# Swapping side chains on a nanobody against a Deinococcus protein

Target sequence: MTCREEILVVARILSRQHADNTFSIQDIVAAMRARGTTHLDTTIRRHVSTQMCVNAAGPEAGKYKDLERVSRGRFRLL

Starting nanobody (VHH): QVQLQESGGGLVQAGGSLRLSCAASGSIDSIEDAGWYRQAPGKQREFVAISAGKNILYAGSVKGRFTISRDNAKNTVYLQMNSLEPEDTAVYYCNVQVRRGVYWGQGTQVTVSA

The target is a DUF7669 domain-containing protein from Deinococcus, or possibly one domain of it. The site is mostly helical, with hydrophobic V9 and I13 alongside R12, R16, Q17 and R35, and M1 on a loop. Numbering runs sequentially along each chain and follows no antibody scheme.

All structures and binding effects here are computed, so they are plausible guesses rather than measurements. Each candidate is compared with the baseline, the best design so far.

## 1. N55M

What happens when methionine replaces this CDR2 asparagine?

Prediction: N55M is predicted to weaken binding. N55 rests against target M1, whereas the candidate has no reliable bound arrangement, so its contacts cannot explain the loss. The starting design remains the baseline.

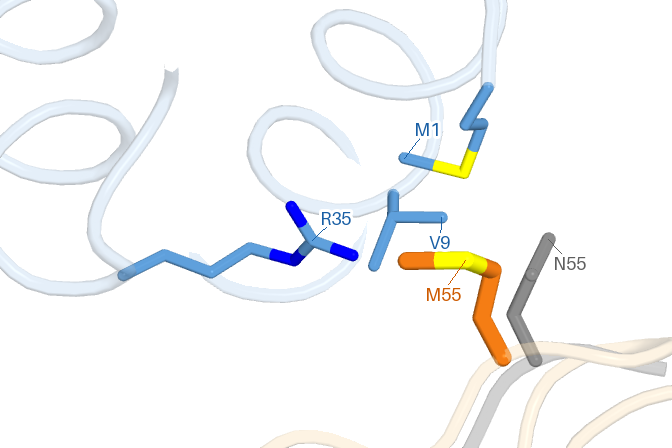
N55M near target M1, V9 and R35, with the old side chain gray, the new one orange and target residues blue. Only one of the repeated predictions is pictured each time, with dashes for its possible hydrogen bonds; the discussion ignores those that don't recur across predictions.

## 2. L57I+N95I

How do isoleucines fare in CDR2 and CDR3?

Prediction: The pair is expected to weaken binding and is dropped. L57 lies against target V9 and R35, while N95 hydrogen-bonds to target R16. The candidate cannot be placed with confidence. An isoleucine side chain cannot form that hydrogen bond, but either swap could be responsible.

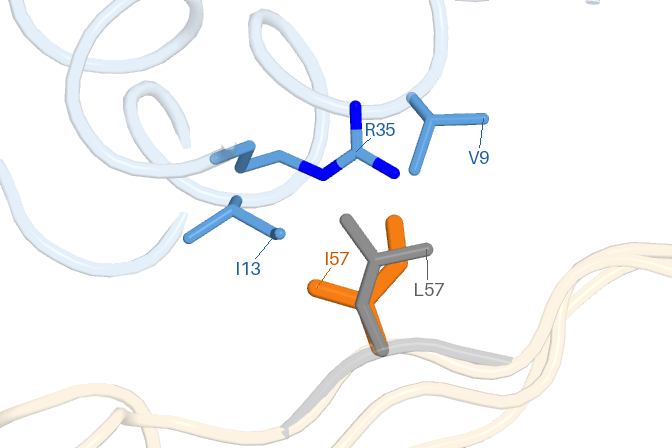
L57I overlaid on the baseline pose, near target V9, I13 and R35.

## 3. D33L+V102Y

What about leucine in CDR1 with tyrosine in CDR3?

Prediction: Binding is predicted to weaken, so the baseline stands. D33 forms salt bridges with target R12 and R16, while V102 only grazes the latter. No dependable pose emerges. Losing the negative charge is a plausible cause, though the two swaps are not separated.

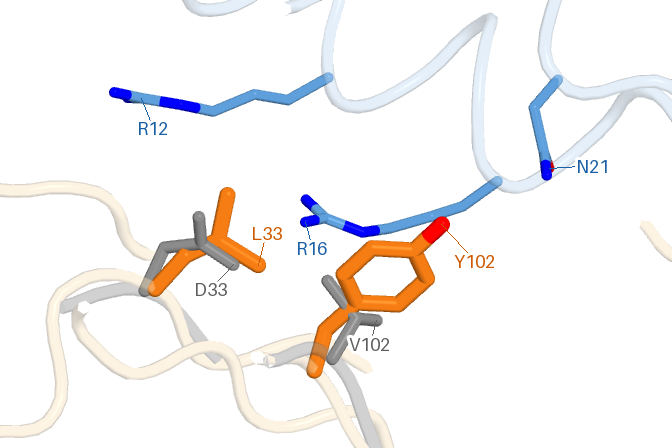
D33L+V102Y overlaid on the baseline pose, near target R12, R16 and N21.

## 4. A52V+L57W

What do two larger hydrophobic side chains do in CDR2?

Prediction: Together they are predicted to strengthen binding. A52 hardly reaches target R12, but V52 packs against it. W57 keeps the leucine's contacts with target V9 and R35 and adds target V10. The added bulk probably covers more nonpolar surface, including the arginines' carbon stems. Neither swap can take sole credit, and both enter the baseline.

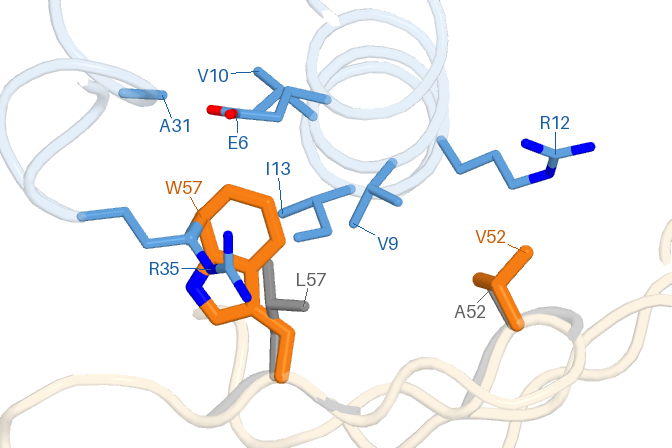
A52V+L57W among target E6, V9, V10, R12, I13 and R35.

## 5. I50V

Does removing one carbon from this CDR2 side chain matter?

Prediction: I50V is predicted to weaken binding and is not kept. I50 sits against target I13, and with valine the nanobody's placement becomes uncertain. The shorter side chain may fill this hydrophobic contact less well.

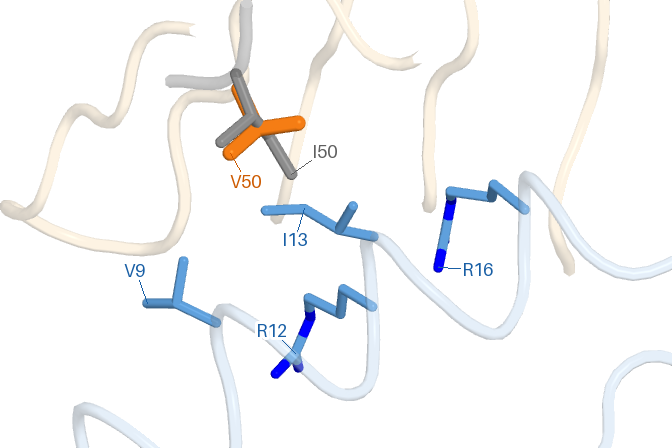
I50V beside target V9, R12, I13 and R16.

## 6. I50N

How does a polar amide fare at the same position?

Prediction: I50N is expected to weaken binding greatly, and I50 stays. No convincing complex is found. Asparagine probably makes a poor neighbor for target I13, whose side chain offers an amide no hydrogen bonds to replace those with water.

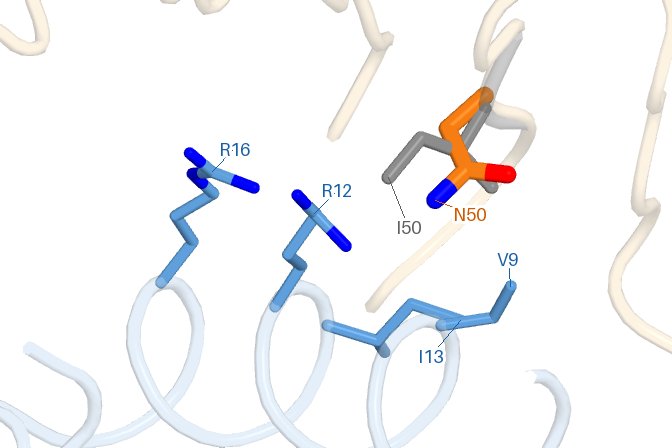
I50N overlaid on the baseline pose, near target V9, R12, I13 and R16.

## 7. N95R

What if this CDR3 asparagine becomes arginine?

Prediction: Binding is predicted to weaken sharply, so the swap is dropped. N95 both touches and hydrogen-bonds to target R16, while the candidate lacks a trustworthy pose. A long, positive side chain would likely crowd and repel that target arginine.

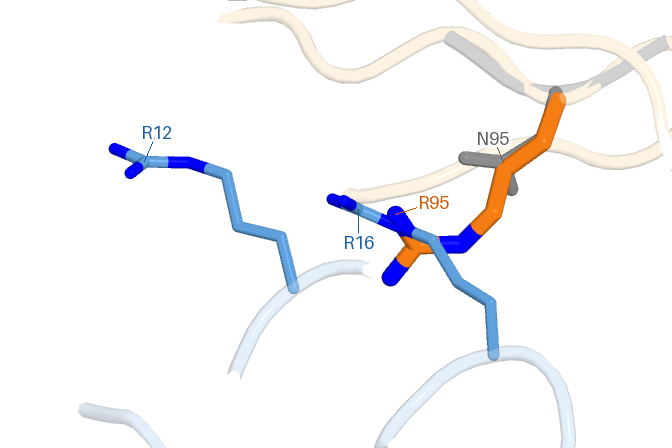
N95R overlaid on the baseline pose, near target R12 and R16.

## 8. V52Y+N95R

Does a CDR2 tyrosine change how that arginine fares?

Prediction: This pair is also predicted to weaken binding greatly and is set aside. In the baseline, V52 meets target R12 and N95 meets target R16; the candidate's contacts are uncertain. Since N95R alone is enough for a large predicted loss, little can be learned about V52Y.

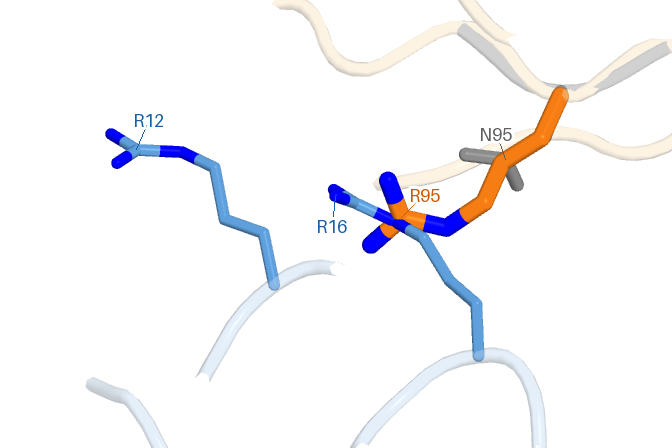
The N95R swap of this pair overlaid on the baseline pose, near target R12 and R16.

## 9. D33T+I56D

What follows when CDR1 gives up an aspartate and CDR2 receives one?

Prediction: The swaps are expected to weaken binding substantially, and neither is kept. D33 packs against target R12 and pairs with the charges of target R12 and R16, whereas I56 only brushes target R35. The candidate has no reliable placement. Neutral threonine cannot retain the salt bridges, although I56D may contribute too.

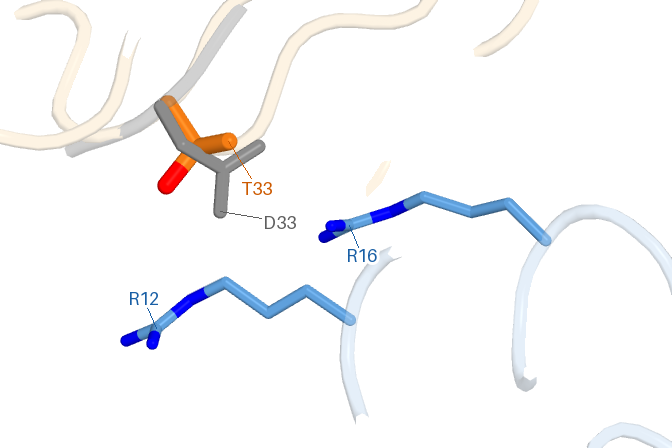
D33T overlaid on the baseline pose, near target R12 and R16.

## 10. Q97Y

How does an aromatic ring fare in place of this CDR3 glutamine?

Prediction: Q97Y is predicted to weaken binding greatly, leaving the baseline as it is. Q97 hydrogen-bonds to target R16, and no clear binding mode emerges with tyrosine. The rigid ring may be unable to put an oxygen where the flexible glutamine does.

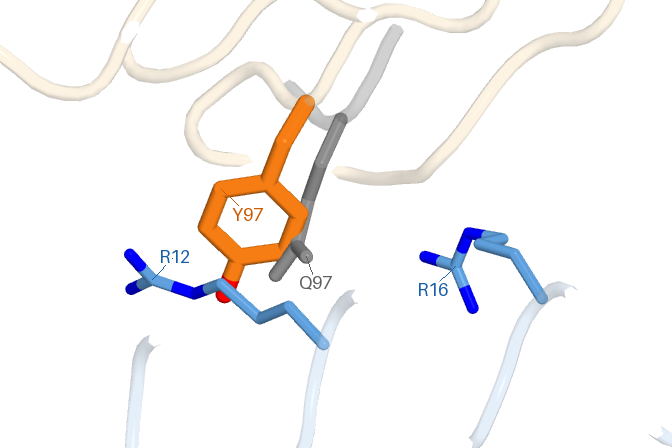
Q97Y beside target R12 and R16.

## 11. D33I

What does isoleucine alone do at this CDR1 position?

Prediction: It is predicted to weaken binding severely, so D33 stays. Isoleucine cannot reproduce the salt bridges to target R12 and R16, and the complex becomes uncertain. This single swap isolates position 33 and suggests that those arginines need a negative partner there.

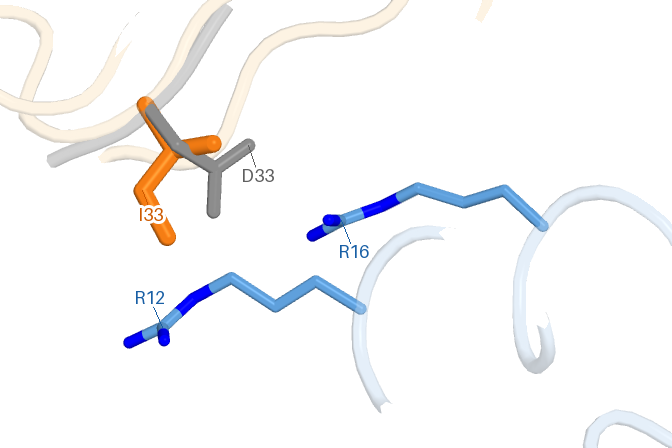
D33I overlaid on the baseline pose, near target R12 and R16.

## 12. V102P

What is the effect of a proline in CDR3?

Prediction: V102P is predicted to leave binding about the same and is not adopted. Valine and proline both make only glancing contact with target R16, so there seems to be little to gain or lose in this exchange.

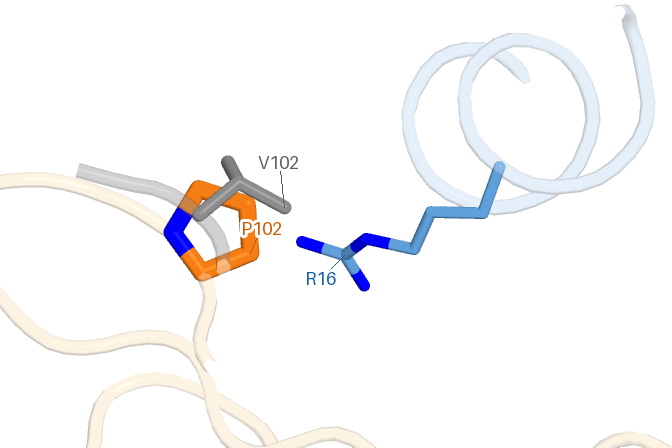
V102P beside target R16.

## 13. N55Y

What happens with tyrosine at position 55 in CDR2?

Prediction: N55Y is predicted to strengthen binding and joins the baseline. Y55 keeps the contact with target M1 and also packs against target E5, forming a hydrogen bond to it. A ring tipped with a hydroxyl may provide both reach and polarity, where asparagine is shorter and methionine lacks a hydrogen-bond donor.

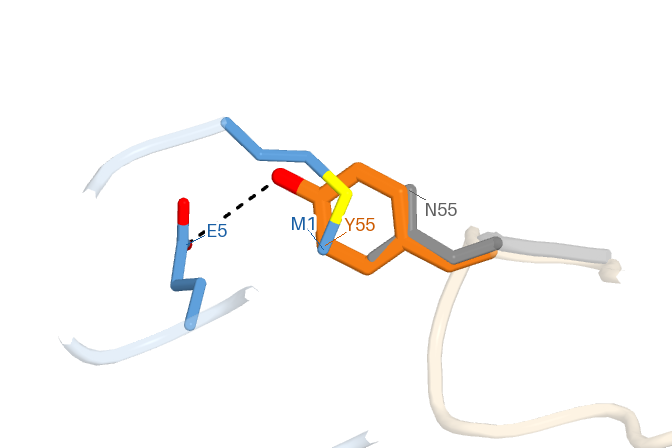
N55Y beside target M1 and E5.

## 14. I56L

Does moving a side-chain branch at the next CDR2 position matter?

Prediction: Binding is expected to weaken, and I56 is retained. I56 has no consistent target contact, and L56 merely skims target R35. However, neighboring Y55 loses its packing and hydrogen bond with target E5, which suggests that position 56 helps orient the loop.

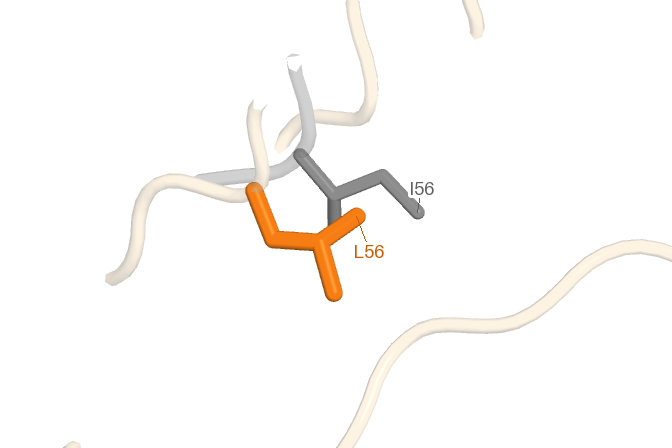
I56L, with no target residue near enough to be drawn.

## 15. Q97E

What if this CDR3 amide becomes an acid?

Prediction: Binding is predicted to stay roughly unchanged, so the baseline keeps Q97. Here Q97 hydrogen-bonds to target R12 and R16, and E97 turns those links into salt bridges. Meanwhile, D33 loses its packing against target R12, as does V102 against target R16. These losses, or the cost of stripping water from another charge, may cancel the gain.

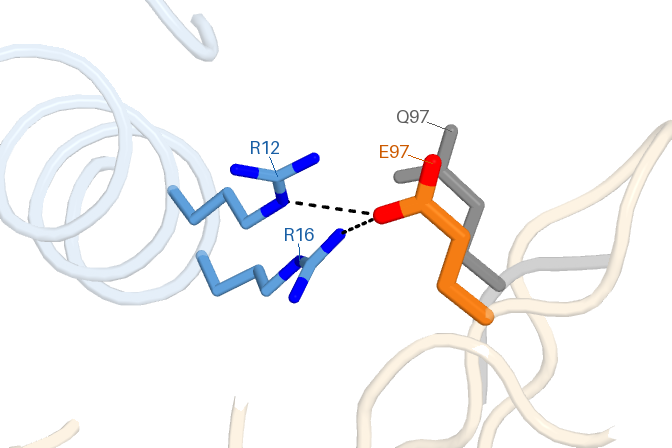
Q97E beside target R12 and R16.

## 16. D33S+Y58Q

How do serine in CDR1 and glutamine in CDR2 fare together?

Prediction: They are predicted to weaken binding greatly and are dropped. D33 bridges target R12 and R16, while Y58 has a backbone hydrogen bond with target R35. The candidate cannot be positioned reliably. Loss of the charge would fit the D33I result, but a role for Y58Q remains possible.

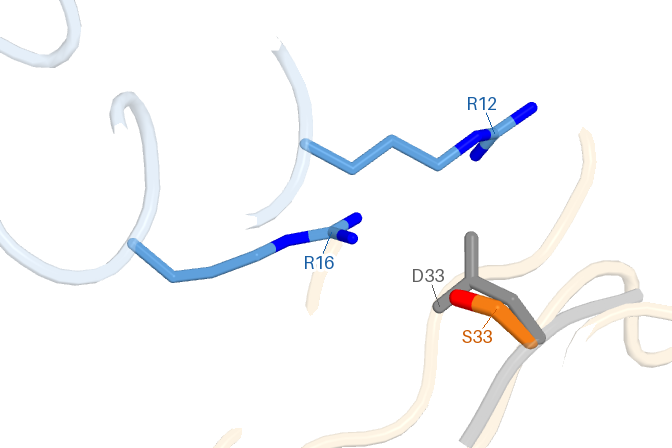
D33S overlaid on the baseline pose, near target R12 and R16.

## 17. G101R

What does arginine do in place of this CDR3 glycine?

Prediction: G101R is predicted to strengthen binding and is carried forward. Neither residue makes steady contact with the target, and the changes appear elsewhere. Framework Y37 gains a hydrogen bond to the backbone of target I13, framework F47 gains a backbone hydrogen bond with target Q17, and V52 now touches target V9. Packing is lost between D33 and target R12, and between N95 and target R16. Replacing a flexible glycine may shift how the nanobody sits, though the contacts do not establish why.

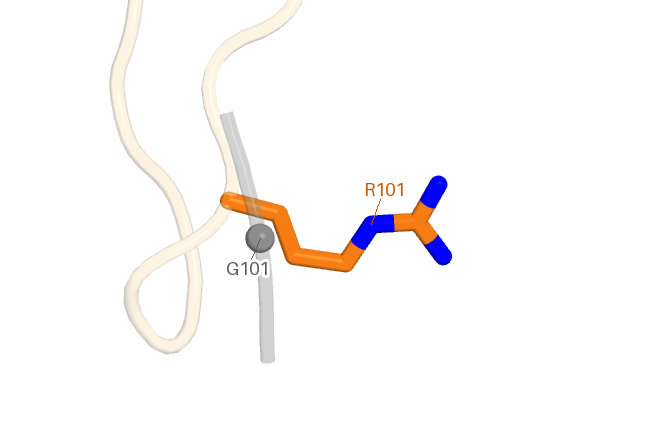
G101R, with no target residue within drawing range.

## 18. D33Y+I50F

What comes of placing aromatic rings in CDR1 and CDR2?

Prediction: The combination is expected to weaken binding sharply, and the baseline holds. D33 pairs with target R12 and R16, and I50 packs against target R12 and I13. No credible pose emerges with the rings. Lost charge, crowding or both could be responsible.

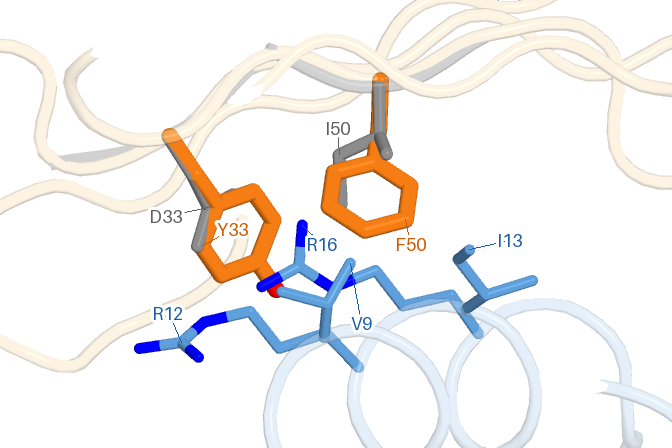
D33Y+I50F overlaid on the baseline pose, near target V9, R12, I13 and R16.

## 19. D33W

How does tryptophan fare at this CDR1 position?

Prediction: D33W is predicted to weaken binding greatly and is not kept. The candidate's placement is uncertain. Tryptophan can stack against arginine, but here that apparently cannot replace the compact aspartate's salt bridges to target R12 and R16.

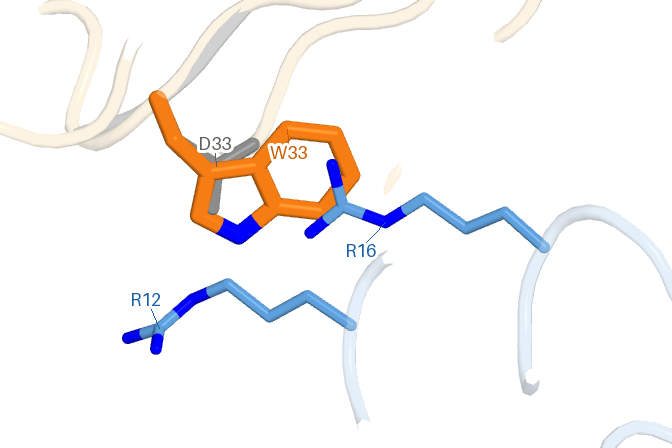
D33W overlaid on the baseline pose, near target R12 and R16.

## What does this target want from a binder?

The best design carries A52V+N55Y+L57W+G101R and is predicted to bind far more strongly than the start, with a confidently modelled interface.

Final sequence: QVQLQESGGGLVQAGGSLRLSCAASGSIDSIEDAGWYRQAPGKQREFVAISVGKYIWYAGSVKGRFTISRDNAKNTVYLQMNSLEPEDTAVYYCNVQVRRRVYWGQGTQVTVSA

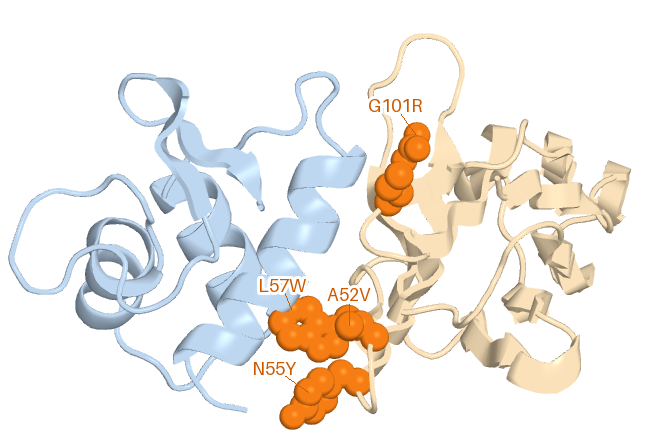
The final complex, with the target pale blue, the nanobody pale orange and the side chains of A52V+N55Y+L57W+G101R as orange spheres.

The predictions favor an aspartate at nanobody position 33, facing target R12 and R16. Every candidate that removes it fares worse. The amides of N95 and Q97 add hydrogen bonds to target R16, and glutamate serves about equally well at 97. Framework Y37, R45, F47 and W104 meet the target's I13, R16 and Q17, although no swap tests them.

In CDR2, the predictions favor isoleucine at 50 against target I13, and the pair V52 and W57 around target V9, V10 and R12. Tyrosine is preferred at 55, beside target M1, though its hydrogen bond to target E5 is absent from the final model. I56 and R101 appear to help indirectly.

The predictions argue against a shorter or polar side chain at nanobody position 50, methionine at 55, leucine at 56, arginine at 95, tyrosine at 97 and, most consistently, giving up the negative charge at 33.